# Side-chain changes in a minibinder against a Bacteroidales PP2C phosphatase

The target is a PP2C family protein-serine/threonine phosphatase from Bacteroidales.

Target sequence: MRIRCFSIEGIFFENEDKCVFDFVDEDTALATLSDGMGGLSLGQEAAEVISSAIRTYIFDNINKIDNKCSLLISALHYADNELHKVSLSNRSNMGAAVAVALVWQSTLFYTWQGNVRLYMYSNGRLNCLSKDHILNIGYGRTALSRCLKGAGLRDDIPSLTHSVNKGDRIFLCSDGFYNSYQSVLSLHSFDDIKSRVVNPEDDASLIGIYC

Starting binder sequence: MLTEDELEEKLSDVRTELFRKMKKEVVEKAKSEEEIEESVNKLVEEFREKFREIFKEYDPNKSDEEIDEASDYILDNIKFVAERDGKFNLEKKQ

The predicted pose of the binder on its target:
Amino acid sequence: MRIRCFSIEGIFFENEDKCVFDFVDEDTALATLSDGMGGLSLGQEAAEVISSAIRTYIFDNINKIDNKCSLLISALHYADNELHKVSLSNRSNMGAAVAVALVWQSTLFYTWQGNVRLYMYSNGRLNCLSKDHILNIGYGRTALSRCLKGAGLRDDIPSLTHSVNKGDRIFLCSDGFYNSYQSVLSLHSFDDIKSRVVNPEDDASLIGIYC
Amino acid sequence: MLTEDELEEKLSDVRTELFRKMKKEVVEKAKSEEEIEESVNKLVEEFREKFREIFKEYDPNKSDEEIDEASDYILDNIKFVAERDGKFNLEKKQ
Repeated sequence: MRIRCFSIEGIFFENEDKCVFDFVDEDTALATLSDGMGGLSLGQEAAEVISSAIRTYIFDNINKIDNKCSLLISALHYADNELHKVSLSNRSNMGAAVAVALVWQSTLFYTWQGNVRLYMYSNGRLNCLSKDHILNIGYGRTALSRCLKGAGLRDDIPSLTHSVNKGDRIFLCSDGFYNSYQSVLSLHSFDDIKSRVVNPEDDASLIGIYC
Repeated sequence: MLTEDELEEKLSDVRTELFRKMKKEVVEKAKSEEEIEESVNKLVEEFREKFREIFKEYDPNKSDEEIDEASDYILDNIKFVAERDGKFNLEKKQ
């Protein structure tokens, strides 16, 4: 199993996206993409806190919690609590949209909060696995209806599974990527995908898990 | 000089080998936390140069510090996993 990523700063603002991936064993991998918000460096800090907390929780508990869907839900609650502590210290609003993919024993376990997306490329077809947590607020604008902001999470966190076969590809991407570049996910090589992302308007981030 | 895809392919092969050795030679065999730590450190040092060679092939202009940093990131992750799983397996046997 191979994992590739990039995170390319948008032309107007500092990059507040965070890509993290780790191998738990030869056949188990964890990937987290966080899209931070809060202005100045608060979005960068939120994305870092969330990504680090999710990694720590999953690494500490993957052998103790048999239900990997429950493991991911608990990881999000833990990350939200860690973000709460940081937001109190800063006395500022900060948060992130997030997607988490755990590939374990030929099964993808996944969860998200906000508008970071997960896609699966399998059998020559690309499918979006997630559904954005957004609201239309008029004038062609949208707002997140859910994210991690240290204020607790709703009870109905999506935590889902998908079977994984050899040759399948799993993608996590921020809106700066999928708004302009979603169609390039069908390209065979990650290097080709990366080469298409030139001077993006928003932070464009992608994690690719190659099974 | 490697492409990023070729880099990840080579890293994946060596990473897989190290995970398998950690499982068989440390996690399954260790009888104490001291044995876990010793065996993990031995395998980490055995594989360090393999990772360093791949990163140097990828970008020959990288400094030794940058190559060491990249190699340490992978090795520290695998070390953590092997120590965690080794301790967990010891607890199950007791």

All structures and binding outcomes described here are computed predictions, and none has been measured.

## The end of helix 3 and the face of helix 1

Round 1 combines M1G+F88Y, and predicted affinity is essentially unchanged. Binder position 1 has no steady contact with the target as either residue. In helix 3, Phe88 rests against target Asn63, whereas Tyr88 only grazes it, and binder Glu8 also loses its contacts with target Ile3. The starting design remains the baseline.

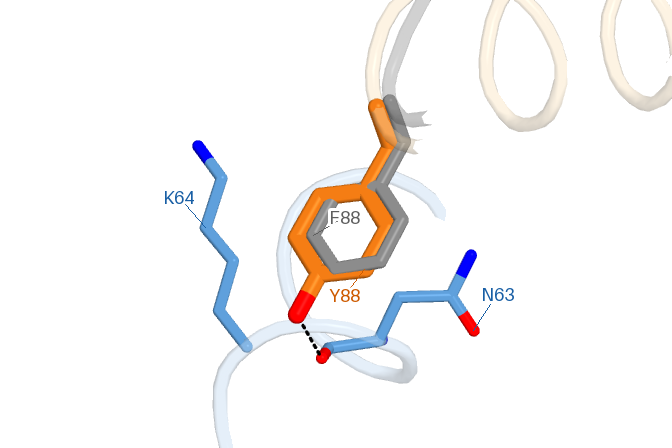
F88Y beside target Asn63 and Lys64, with the old side chain in gray, the new one in orange and target residues in blue. Here and below, any dashes link polar atoms that lie close in one sampled model; the text goes by what most predictions agree on, which may be fewer bonds.

In round 2, E8D ranks far lower and is dropped. Glu8, in binder helix 1, lies along target strand residues Arg2, Ile3 and Arg4 and hydrogen bonds to the Ile3 backbone. With Asp8, the binder cannot be placed with confidence. Aspartate keeps the charge but is one methylene shorter, which suggests that reach matters here.

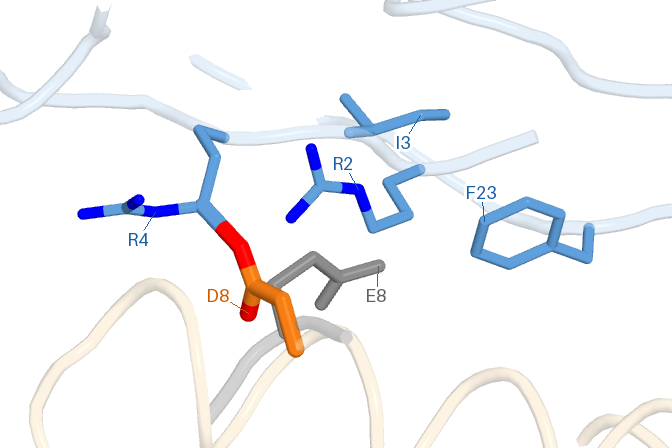
E8D with target Arg2, Ile3, Arg4 and Phe23.

Round 3 introduces T16N, which is computed to be favorable. Thr16 in helix 1 only brushes target Glu26, while Asn16 settles against it. The longer polar side chain may suit this acidic loop residue better. The gain comes even though binder Glu8 loses its contacts with target Ile3, and binder Phe19 its contact with Glu26. T16N enters the baseline.

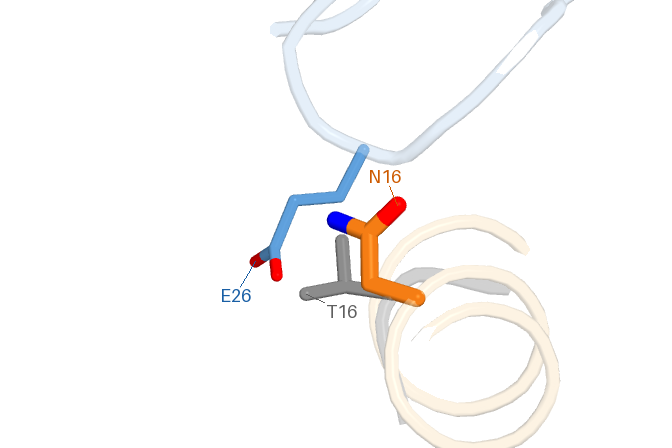
T16N next to target Glu26.

With S12Y in round 4, predicted affinity falls sharply. Ser12 of helix 1 sits in light contact with target Met1 and Arg2, and the tyrosine variant has no reliable bound arrangement. There may be too little room for an aromatic ring against the start of the target chain. Serine stays.

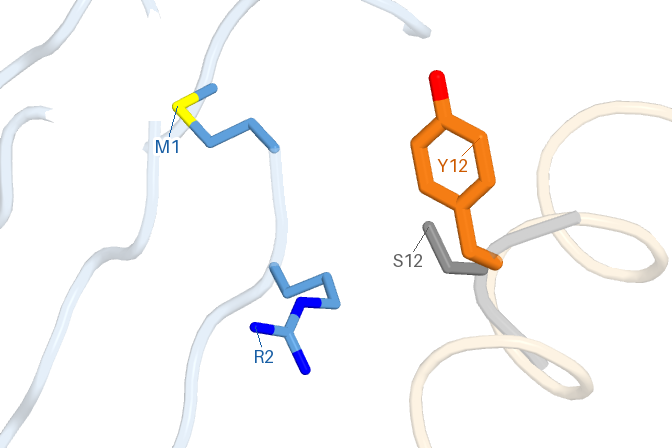
S12Y near target Met1 and Arg2.

Round 5, E9W, ranks level with the baseline and is not kept. Glu9 in helix 1 scarcely reaches target Arg2, whereas Trp9 lies against it. The added packing may merely offset the loss of a negative charge near the arginine.

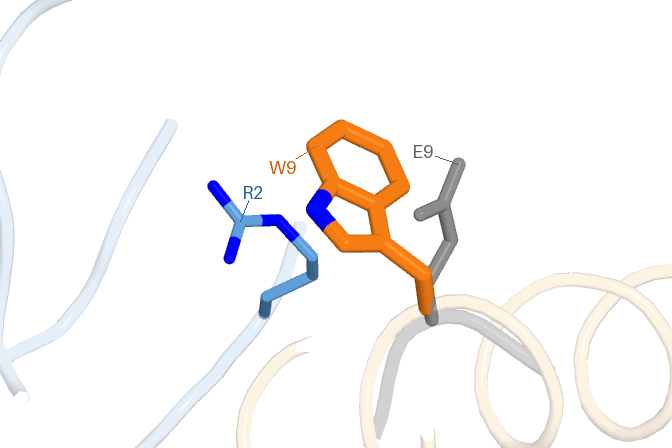
E9W alongside target Arg2.

## Helix 3 and the surface around target Phe59

The R20W+F80L variant of round 6 is expected to be a much weaker binder. In the baseline, Arg20 of helix 1 forms a salt bridge with target Glu26, and Phe80 of helix 3 leans on target Phe59. The variant yields no dependable pose and is discarded. Tryptophan cannot supply the charge pairing, a plausible cause, but the effects of the two changes cannot be separated.

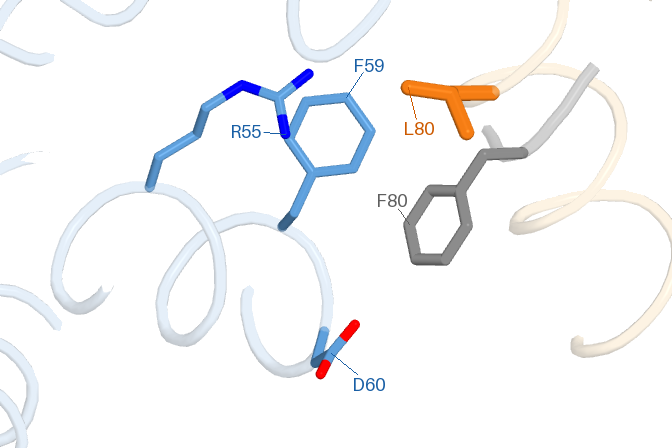
F80L with target Arg55, Phe59 and Asp60.

Round 7 makes the change N77H, and predicted affinity rises sharply. Asn77 in helix 3 hydrogen bonds to target Arg55 and to the backbone of target Phe23. His77 keeps both bonds and adds packing against target Asp22 and Phe59. The imidazole ring appears to preserve the polar role of the amide while filling more space between the target's strand and helix. N77H is carried forward.

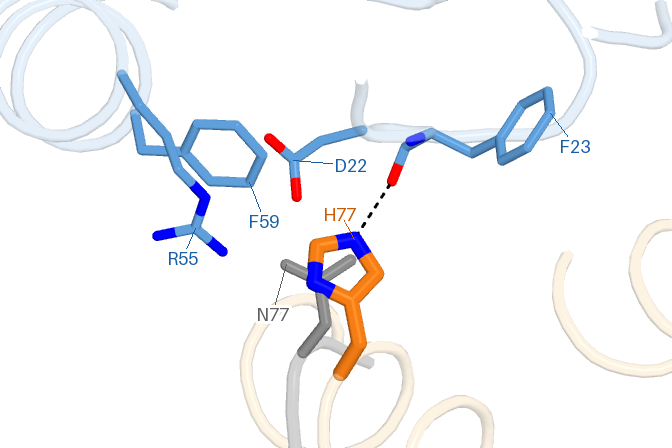
N77H among target Asp22, Phe23, Arg55 and Phe59.

## The binder's N-terminus and helix 1

In round 8, T3V+F19M is computed to be strongly unfavorable. Thr3, in the binder's opening loop, has only a glancing contact with target Asp191, while Phe19 of helix 1 covers target Phe23, Val24 and Asp25. The variant cannot be positioned reliably and is dropped. Loss of the broad aromatic face seems the likelier cause, although neither change is tested alone.

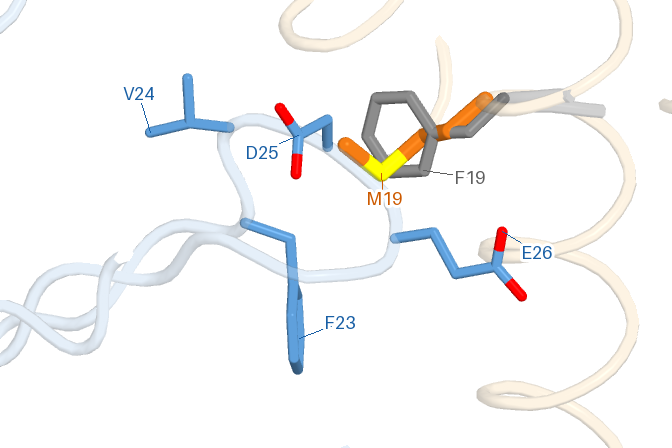
F19M, laid onto the earlier design's pose, with target Phe23, Val24, Asp25 and Glu26.

Round 9 pairs N16H+F19K and ranks far below the baseline, which stands. The changes replace binder Asn16, against target Glu26, and binder Phe19, against target Phe23 to Asp25, and no trustworthy complex emerges. Lysine might seem a match for the nearby acidic residues, but it is a poor substitute for a ring on a partly hydrophobic patch. Rounds 8 and 9 both suggest a need for Phe19, without isolating it.

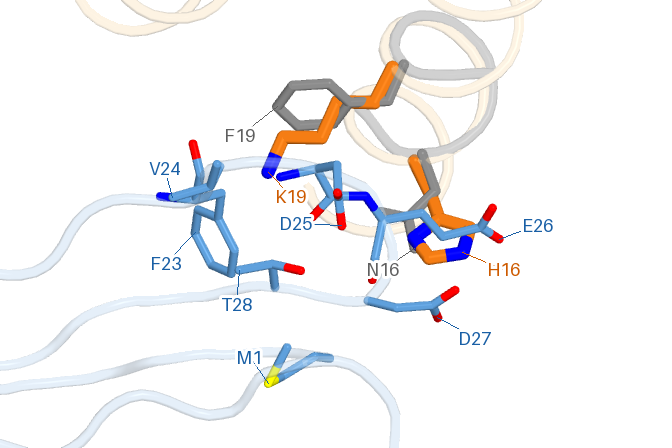
N16H+F19K, laid onto the earlier design's pose, with target Met1 and Phe23 through Thr28.

For D5A+N16Q in round 10, predicted affinity falls steeply. Asp5 of helix 1 forms a salt bridge with target Arg4 and, despite their like charges, makes backbone-mediated hydrogen bonds with target Asp191. Alanine has no carboxylate, and glutamine lengthens the binder side chain that meets target Glu26. The variant's placement is uncertain, and it is not kept. Loss of the Asp5 network probably contributes, though N16Q may too.

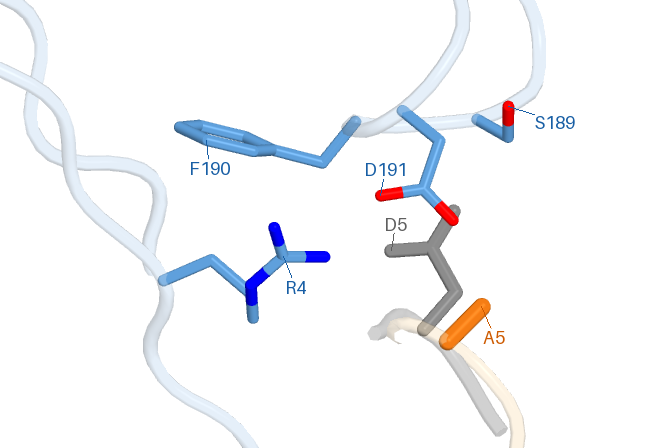
D5A, laid onto the earlier design's pose, with target Arg4, Ser189, Phe190 and Asp191.

## The middle of helix 3 and the surrounding scaffold

Round 11 tests T3R+V81G, which is expected to be a far weaker binder. In the opening loop, Arg3 loses the faint contact that Thr3 has with target Asp191. In helix 3, Val81 sits against target Phe59, which Gly81 hardly reaches. Binder Asp5 also loses its salt bridge to target Arg4 and its hydrogen bonds with Asp191. Glycine may loosen the helix and its packing, or arginine may disturb nearby Asp5. Neither change is retained.

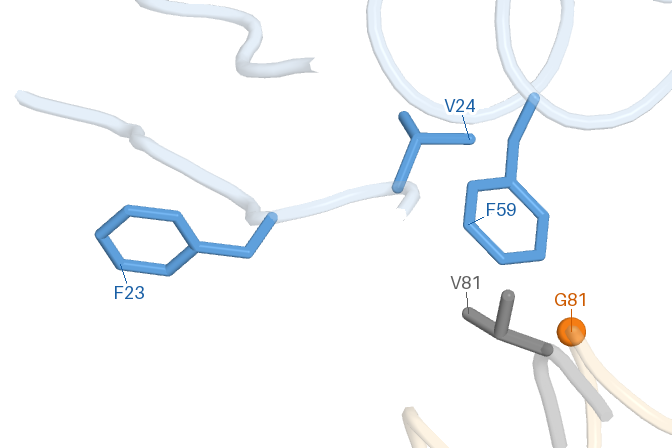
V81G with target Phe23, Val24 and Phe59.

In round 12, K29G+F80A ranks higher and becomes the baseline. Binder loop position 29 has no steady target contact before or after, and Ala80 still meets target Phe59, as Phe80 does. Binder Val81 gains packing against target Val24, while binder His77 gives up its hydrogen bond to target Arg55 and its contact with Phe59. A smaller residue at 80 may let helix 3 settle differently, but glycine could also ease the loop, so the gain belongs to the pair.

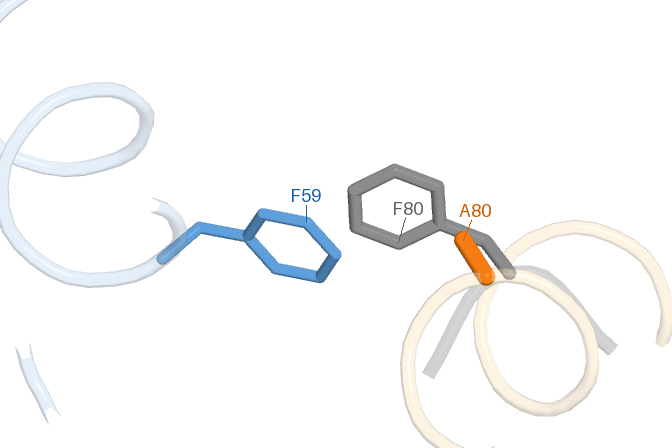
F80A beside target Phe59.

Round 13, K62M+Q94S, is computed to be neutral. Both positions lie in binder loops, and neither engages the target steadily with its old or new side chain. The baseline is unchanged.

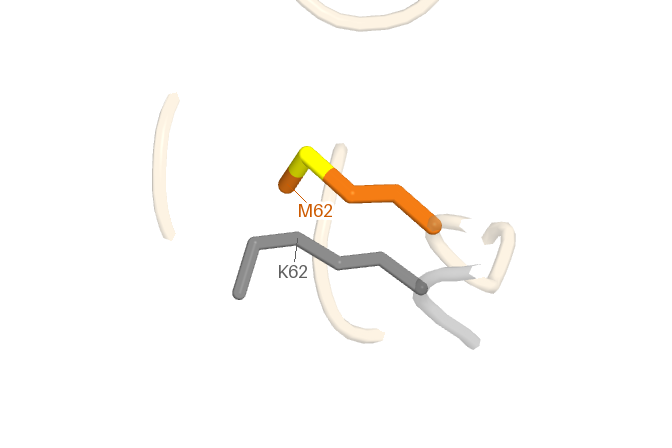
K62M, with no target residue close enough to be drawn.

With A80V in round 14, predicted affinity falls, so alanine stays. Both residues contact target Phe59 from helix 3, and the contacts do not explain the difference. Size alone is an unlikely reason, since earlier baselines accommodate phenylalanine here. Beta-branched valine may simply suit the helix less well.

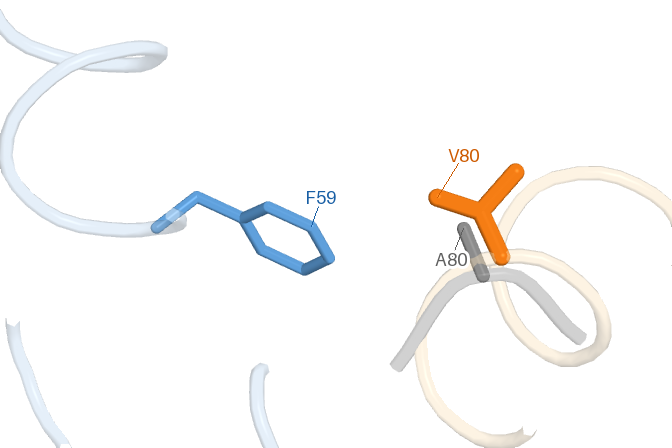
A80V next to target Phe59.

Round 15 introduces I36V, which ranks about the same and is not adopted. Position 36 lies in binder helix 2 and makes no lasting target contact either way, consistent with the loss of one methyl group having little effect.

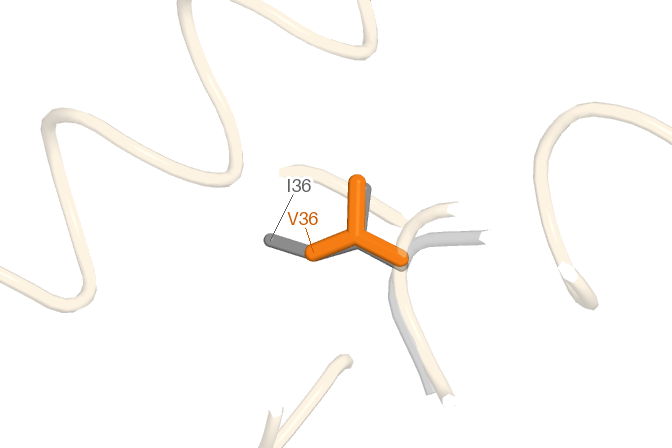
I36V, with no target residue near enough to be shown.

## The interface as a whole

The best design is the baseline from round 12, carrying T16N+K29G+N77H+F80A. It ranks far higher than the starting design, and its interface is predicted with confidence.

Final binder sequence: MLTEDELEEKLSDVRNELFRKMKKEVVEGAKSEEEIEESVNKLVEEFREKFREIFKEYDPNKSDEEIDEASDYILDHIKAVAERDGKFNLEKKQ

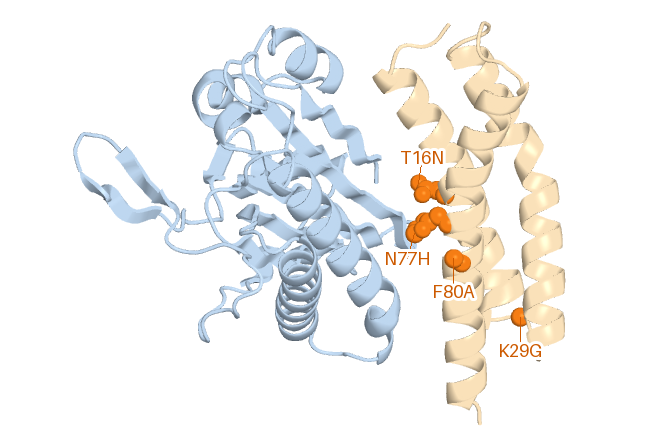
The final complex, with the target in pale blue, the binder in pale orange and side chains that differ from the start as orange spheres.

The predictions favor a binder whose helix 1 begins with acidic residues: Glu4 pairs with target Arg4 and Lys194, Asp5 links target Arg4 and Asp191, and Glu8 reaches across target Arg2 and Arg4. Further along, they favor a small Ser12 and retain Arg15 against target Met1 and Phe23. An aromatic Phe19 covers target Phe23 to Asp25, while polar Asn16 and positively charged Arg20 meet target Glu26.

On helix 3, the clearest predicted gain is His77, which combines a hydrogen bond to the target Phe23 backbone with ring packing against target Asp22. Compact hydrophobic Ala80 and Val81 face target Phe59 and Val24, respectively. Binder Arg84 also engages Phe59, and binder Asp85 and Phe88 meet target Asn63.

The predictions disfavor shortening binder Glu8, placing a bulky ring at 12 or putting valine at 80. Replacing binder Asp5, Phe19, Arg20 or Val81 also appears risky, although that evidence comes only from paired changes. The changes tried at binder positions 1, 9, 36, 62, 88 and 94 offer no predicted benefit.